Designing a minibinder against an Actinomycetes polyketide cyclase

Our target was an Actinomycetes protein of the polyketide cyclase / dehydrase and lipid transport family.

Its sequence: MSELVASVEVAAPVGTTWLALTDWERQREWIPATTVRVASGNGRSVGSRLEAFTGVGGIGVTDTMEIVNWEPPVRCTVRHLGLLVRGTGTFHVQTKGPQRSVFVWAEEFTPPFGPVGKVGWMLARPAFTLALRRSLRAFARFAENYTVG

The starting minibinder, 94 residues long: GDEDLFFRLFREHLKFFLAFAREAFEEGEDDPREILREYLEEFFGDDFFNEDIVDFFWDYDENGDFGDDEFRREFRDLFPNDEAYRRFFRELFR

In silico complex, binder last:
């Protein structure tokens, strides 16, 4: 089991940060080369499914996720259902005052079994870490400028 | 073994990673060389990372194709001695 955890402080209230975070189809504005859609359900309840594609030139990875915990405005947990990405992702929003919050993104991955999966994850993990850190910096800017609608 | 599998997968992984970095950041927000540095810093860690590693991978990608035997040999040469090389792999696979 491999874990990646990162956080960023956001100069916005918990409610605003939560709305920015859960505006799934605008995730492309803060995660590089990634598009997300609500594949089934309303995207705001347990059992809803999200589909993310990360890639360039039509070459990339598709990740299907199911929401398994929904506690607005503080927590959302998804389960990764893909062939290549398995595990859970947890999004936490914590208050740091009336105009400040912290977004914590934790991923718990189960690498594919076998030597190819082990080596593949070894090579991919630094890329995920890099992407996570960069995405969180972009998220803070996105959420601080977030407007409804 | 695990080392042989590593070299087969690493070469292809690095090729894809660099192609992705050049395309994903072509619109001018980040320097692909800096993205490569960040990846290598994370991959090698504080114990093994140095600027020569960045120069090697950047120059090698820019000036030539990665041949399997040549890449493996030059990868080994990034380490000051054989013990450092073996230690890197012991830590990587632990």
């Amino acid at each position: 089991m491999s874990e990646l955890v990162a956080s960023v402080e956001v100069a916005a209230p918990v409610g605003t940060t939560w709305l920015a975070l859960t505006d799934w189809e605008r995730q492309r504005e803060w995660i590089p080369a990634t598009t997300v859609r609500v594949a089934s359900g309303n995207g705001r309840s347990v059992g809803s499914r999200l589909e993310a594609f990360t890639g360039v030139g039509g070459i990339g990875v598709t990740d299907t996720m199911e929401i398994v915990n929904w506690e607005p405005p503080v927590r959302c947990t998804v389960r990764h259902l893909g062939l290549l990405v398995r595990g859970t992702g947890t999004f936490h929003v914590q208050t740091k005052g009336p105009q400040r919050s912290v977004f914590v993104w934790a991923e718990e991955f189960t690498p594919p079994f076998g030597p190819v999966g082990k080596v593949g994850w070894m090579l991919a993990r630094p890329a995920f870490t890099l992407a996570l850190r960069r995405s969180l910096r972009a998220f803070a800017r996105f959420a601080e400028n977030y407007t409804v609608g | 073994g695990d080392e042989d599998l590593f070299f087969r997968l690493f070469r292809e992984h690095l090729k894809f990673f660099l192609a992705f970095a050049r395309e994903a950041f072509e619109e001018g927000e980040d320097d692909p060389r800096e993205i490569l540095r960040e990846y290598l810093e994370e991959f090698f860690g504080d114990d093994f990372f140095n600027e020569d590693i960045v120069d090697f991978f950047w120059d090698y990608d820019e000036n030539g194709d990665f041949g399997d035997d040549e890449f493996r040999r030059e990868f080994r040469d990034l380490f000051p001695n054989d013990e450092a090389y073996r230690r890197f792999f012991r830590e990587l696979f632990r």

Every structure and binding effect here was computed, not measured.

We began with E23→A + D30→E + E42→R. The binder's E23, in helix 1, rested on target V56, and its loop residue D30 formed a salt bridge with target R134. Its E42, in helix 2, lay against target P126 and T129 and paired with R133. Predicted affinity turned out lower. A23 still reached V56 and E30 kept the bridge, but R42 lost T129 and put a positive charge beside R133. That repulsion was the likeliest culprit, though it was not tested alone. The starting sequence remained the working design.

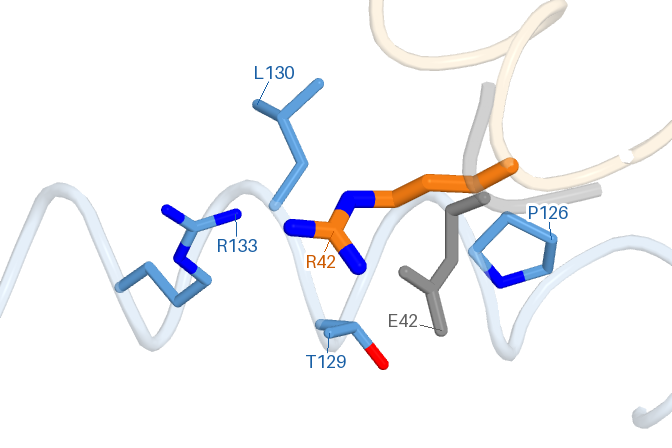
E42→R near target P126, T129 and R133, with the old side chain gray, the new one orange and target residues blue. Dashes in these pictures mark polar contacts in a single prediction; only those that persist from model to model count as bonds in the text.

Next came F6→I + E23→N + F43→E. Binder F6, in helix 1, touched target L123, E23 touched target V56, and F43, in helix 2, covered target L123 and P126. In silico, affinity declined sharply, and no reliable bound arrangement emerged. Pressing a charged glutamate against nonpolar side chains was plausibly costly, but the other changes may have contributed.

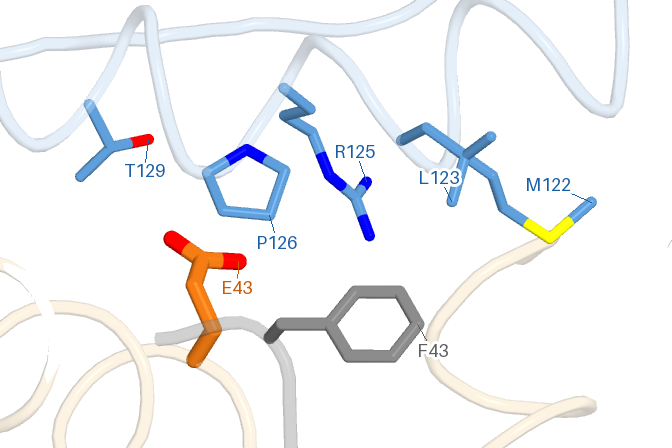
F43→E, laid onto the earlier design's pose, near target M122, L123 and P126.

Then we tried F17→D, at a helix 1 ring that sat on target A127 and L130. Modelled binding deteriorated severely versus the working design, and the binder could not be placed with confidence. Aspartate is short, charged and expensive to pull out of water, so it probably made a poor cover for this hydrophobic patch.

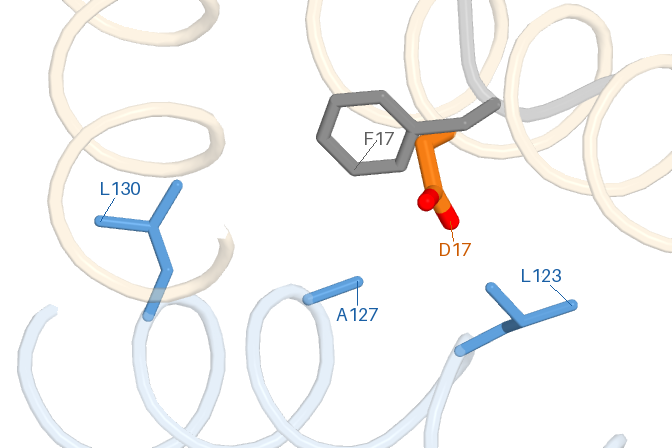
F17→D beside target L123, A127 and L130.

F43→L returned to the binder ring over target L123 and P126. Where this change was made, predicted affinity was essentially preserved. Leucine kept P126 but let go of L123. Elsewhere, binder D2 gained a salt bridge to target K118, binder I35 met target L130, and binder F20 lost target G55. A smaller hydrophobic residue apparently sufficed here, but with no clear gain, F43 stayed.

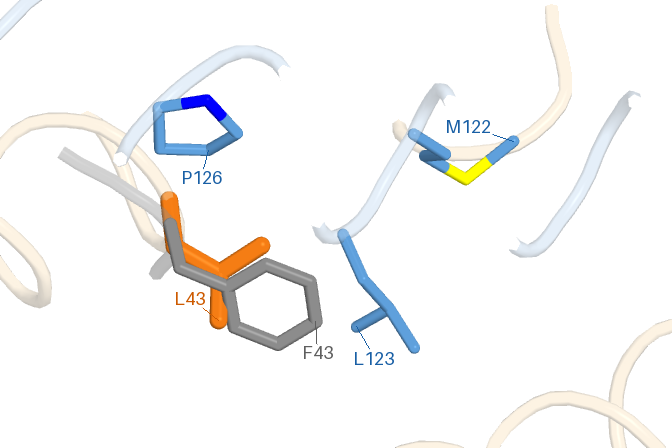
F43→L beside target M122, L123 and P126.

The next change was Y39→W, in helix 2. This tyrosine lay against target P126 and A127 and hydrogen-bonded to the backbone of target L123. Given tryptophan, the binder was expected to bind far worse, and it had no convincing position on the target. The larger ring may not have fitted, and it also lacked the hydroxyl that had made the bond.

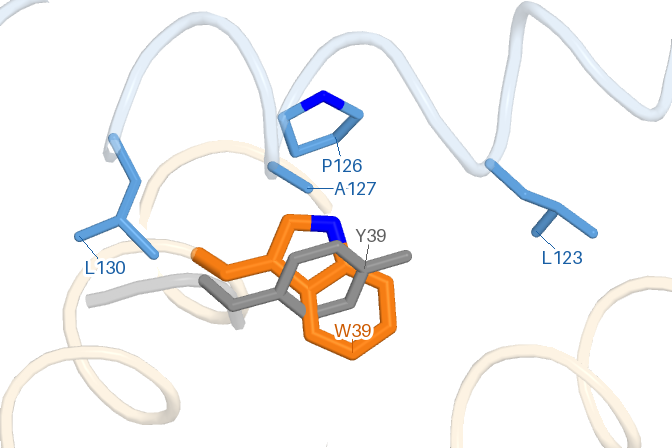
Y39→W, laid onto the earlier design's pose, near target L123, P126 and A127.

R73→K altered a helix 4 residue with no lasting contact with the target. As a result of this change, computed affinity roughly held. Lysine also stayed clear of the interface, although binder F20 lost its contact with target G55. Keeping the same charge away from the binding surface presumably mattered little, and the change was not carried forward.

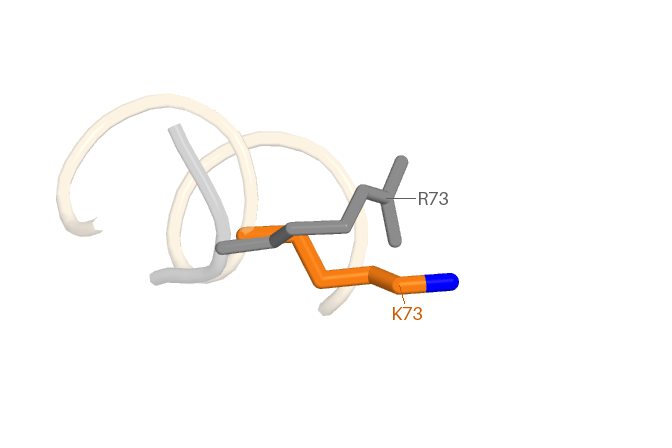
R73→K, with no target residue close enough to be drawn.

I35→L + E42→V + F43→G all fell in helix 2. Binder I35 grazed target L130 and R134, E42 met target P126, T129 and R133, and F43 covered target L123 and P126. Predicted affinity came out much lower, with no dependable complex to inspect. Valine cannot make a salt bridge, and glycine both removes a packing side chain and tends to loosen a helix. Either could have hurt, and the effect of L35 could not be separated out.

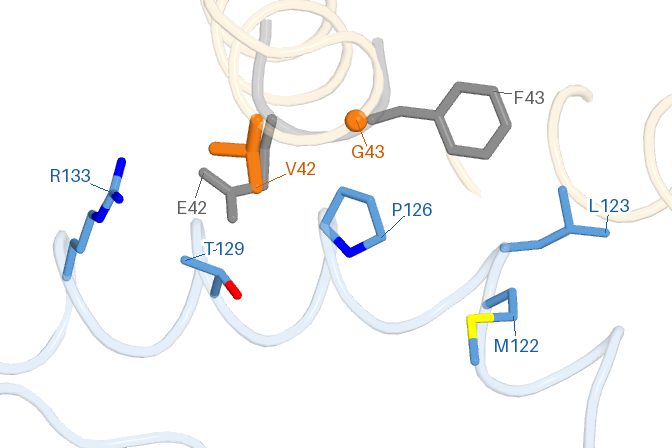
E42→V + F43→G near target L123, P126, T129 and R133.

Then came L5→D + E38→L + F93→R. Binder L5, in helix 1, nestled among target P115, V116 and V119. E38, in helix 2, touched target L130 and formed a salt bridge with R134, while F93, in helix 5, leaned on target M122. In the calculation, affinity fell far below the working design's, and the binding geometry was unresolved. Two hydrophobic contacts had become charged and one charge partner had become hydrophobic, so several mismatches may have added up.

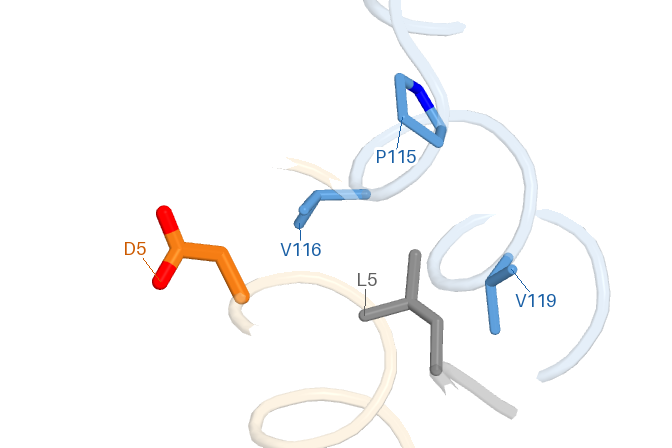
L5→D, laid onto the earlier design's pose, near target P115, V116 and V119.

H13→A replaced a helix 1 histidine that both touched target L123 and hydrogen-bonded to its backbone. Predicted binding held about steady. Alanine still touched L123 without making the bond, which suggested that this particular hydrogen bond added little overall. The working design kept H13.

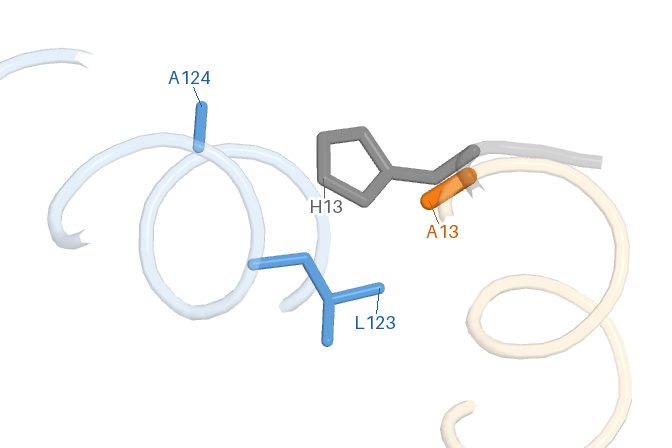
H13→A beside target L123 and A124.

L92→I concerned a helix 5 leucine resting on target M122. With isoleucine there, modelled affinity was largely preserved. The M122 contact survived, binder F6 now reached that methionine too, and binder F93 gained a backbone hydrogen bond to target K118. The two similar side chains seemed interchangeable, and the added contacts brought no evident benefit, so L92 stayed.

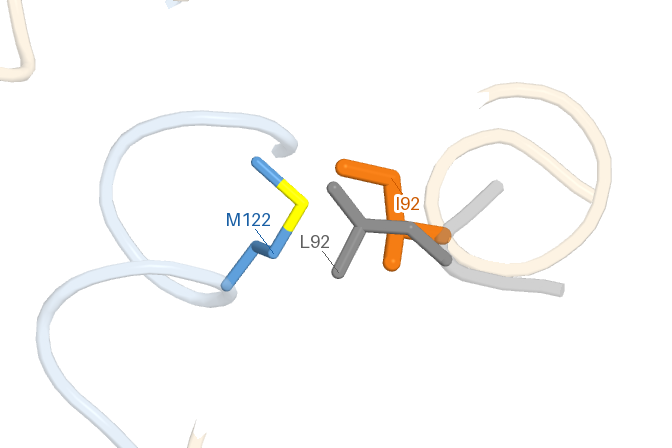
L92→I beside target M122.

We moved on to L5→H + E38→K + Y39→H. Binder L5 sat on target P115, V116 and V119, E38 met target L130 and R134, and Y39 lay on target P126 and A127 while bonding to the L123 backbone. Given these changes, the binder was predicted to bind much worse, and its placement became uncertain. Lysine would probably repel R134, and both histidines brought polarity to hydrophobic sites, but no single change could be blamed.

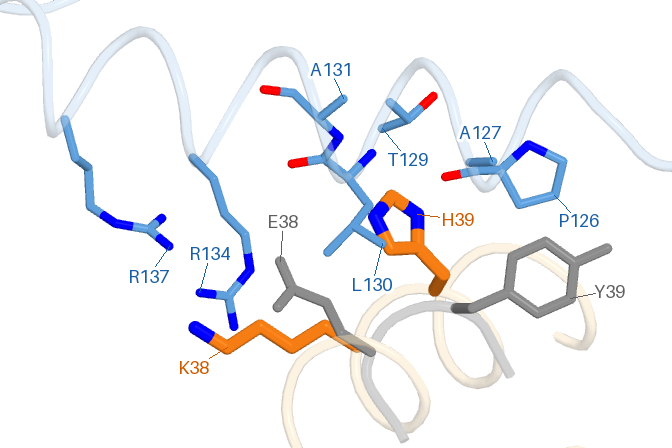
E38→K + Y39→H, laid onto the earlier design's pose, near target P126, A127, L130 and R134.

Next was E42→Q + F43→L + F93→A. Binder E42 paired with target R133 and touched P126 and T129, F43 covered target L123 and P126, and F93 met target M122. As a result of these changes, computed affinity decreased. Q42 retained only P126, L43 retained only L123, and A93 merely brushed target K118 and M122. Binder I35 picked up target L130, while binder L5 and F20 lost target V56's neighbour G55 in the case of F20, and target V116 in the case of L5. Since F43→L alone had been tolerated, the cost probably came from the missing salt bridge, the missing F93 ring, or the combination.

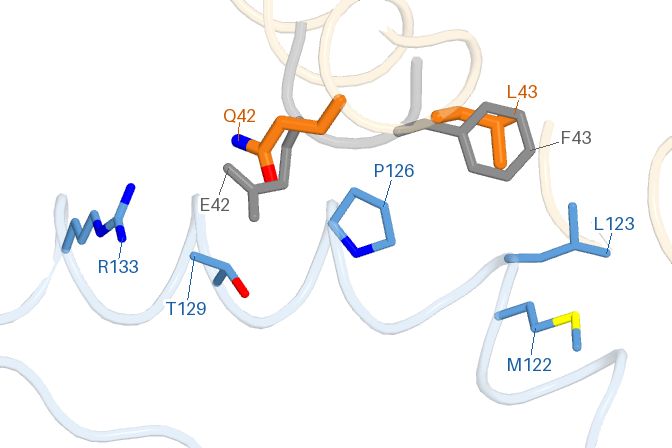
E42→Q + F43→L near target L123, P126, T129 and R133.

F10→L + F20→W + D30→T followed. In helix 1, binder F10 touched target L123 and F20 lay against target A33, G55 and V56, while the loop's D30 paired with target R134. Predicted affinity turned out far lower, and no trustworthy complex was found. Tryptophan may have crowded its site, and threonine could not keep the salt bridge, but this variant could not tell those effects from that of L10.

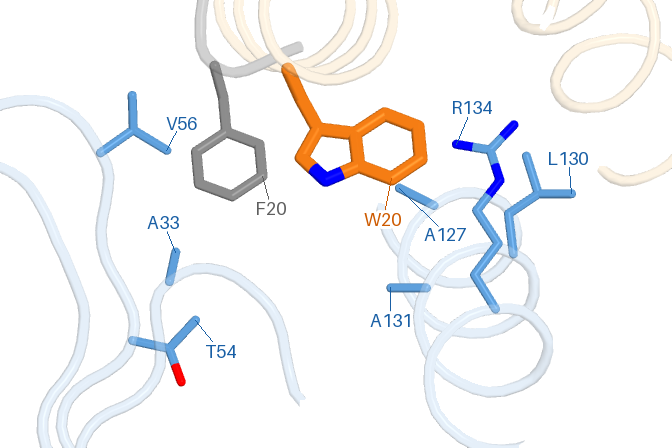
F20→W near target A33, T54, V56 and L130.

Y39→F removed just the hydroxyl from the binder tyrosine that lay on target P126 and A127 and bonded to the L123 backbone. In silico, affinity declined steeply. The ring kept both packing contacts, but its hydrogen bond was gone, as was the one from binder H13 to L123. A new backbone bond between binder F93 and target K118 did not compensate. Because the H13 bond had been dispensable by itself, the tyrosine hydroxyl looked like the important anchor, consistent with the tryptophan and histidine variants at position 39. The working design was still the starting sequence.

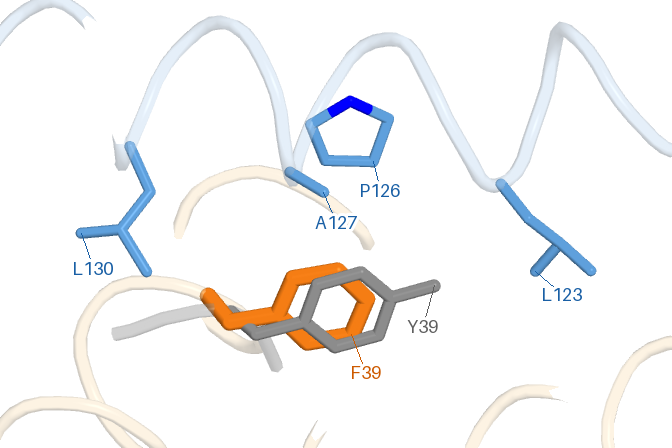
Y39→F beside target L123, P126 and A127.

F25→Y added a hydroxyl to a helix 1 ring that touched target P32. Predicted binding improved over the working design. Tyrosine kept P32 and also reached target R134. Its polar tip probably suited a spot beside arginine, although the new contact was one of packing, with no hydrogen bond identified. Y25 joined the working design.

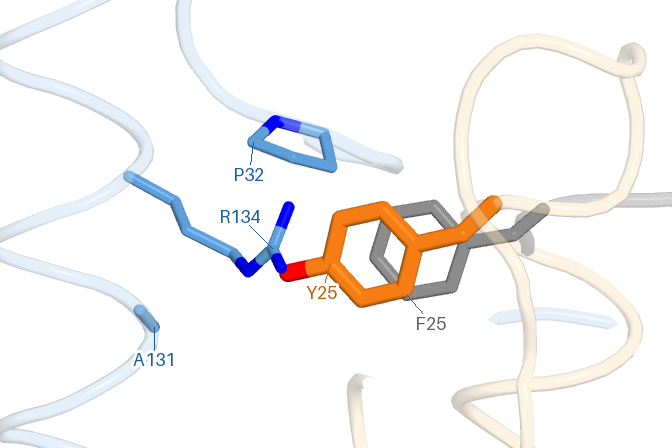
F25→Y beside target P32, A131 and R134.

On that background we tried F10→L + H13→F + G67→S. Binder F10 and H13 both touched target L123, with H13 also bonding to its backbone, while G67 sat in a loop without steady target contact. Where these changes were made, modelled affinity climbed. L10 still met L123, F13 gave up the hydrogen bond but covered target L123 and A124, and S67 remained unengaged. Binder L9 also gained target V116. Broader hydrophobic coverage at position 13 was a plausible reason, fitting the earlier tolerance of alanine, but no change was isolated. All three entered the working design.

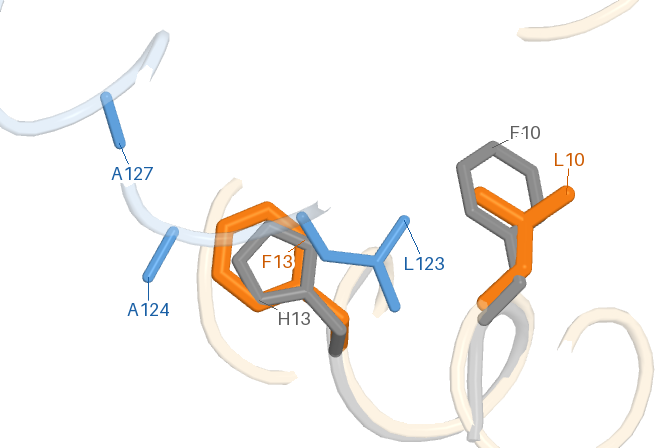
F10→L + H13→F beside target L123, A124 and A127.

D2→L altered a residue at the start of helix 1 that had no persistent target partner. Given leucine there, the binder was expected to bind about the same. L2 only skimmed target P115, K118 and V119, presumably burying too little surface to matter, and D2 stayed.

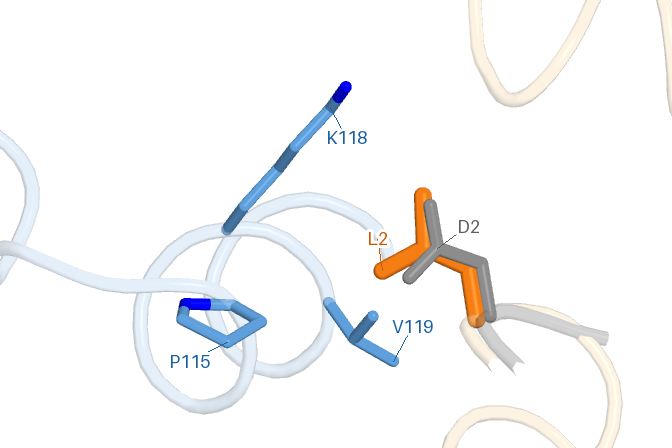
D2→L near target P115, K118 and V119.

The best design overall therefore carried F10→L + H13→F + F25→Y + G67→S. It was predicted to bind better than the starting minibinder, with a confidently modelled interface.

Its sequence: GDEDLFFRLLREFLKFFLAFAREAYEEGEDDPREILREYLEEFFGDDFFNEDIVDFFWDYDENGDFSDDEFRREFRDLFPNDEAYRRFFRELFR

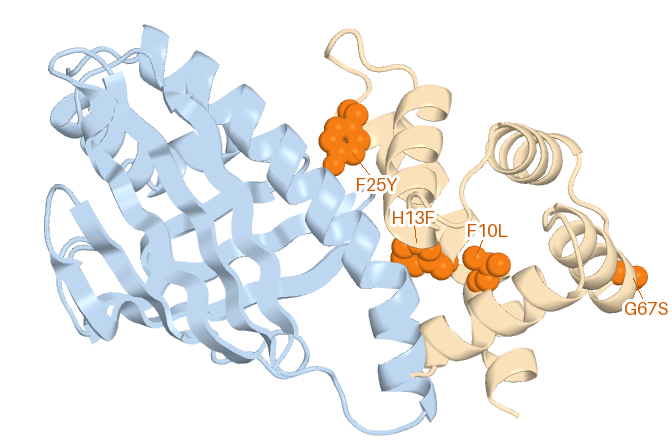
The whole final complex, with the target pale blue, the binder pale orange and side chains that differ from the start as orange spheres.

So what did this target want? The predictions favored a hydrophobic face along its helical stretch from P115 to L130. Binder L5, F6 and L9 together covered target P115, V116 and V119. Binder L10, F13 and F43 gathered around target L123, binder F17 covered target A127 and L130, and binder L92 and F93 met target M122. Leucine could stand in at binder position 43 and isoleucine at 92, but position 39 called for tyrosine, with its hydrogen bond to the target's L123 backbone.

Around that face, the predictions favored keeping binder F20 against target A33 and T54 to V56, and placing tyrosine at binder position 25, between target P32 and R134. They also favored acidic residues at binder positions 30, 38 and 42, facing target R133 and R134, although the evidence for these and for F20 came only from combined changes. The things to avoid were charges on the hydrophobic face, positive residues opposite the target's arginines, drastic trimming of the binder's rings at 43 and 93, and loss of its Y39 hydroxyl.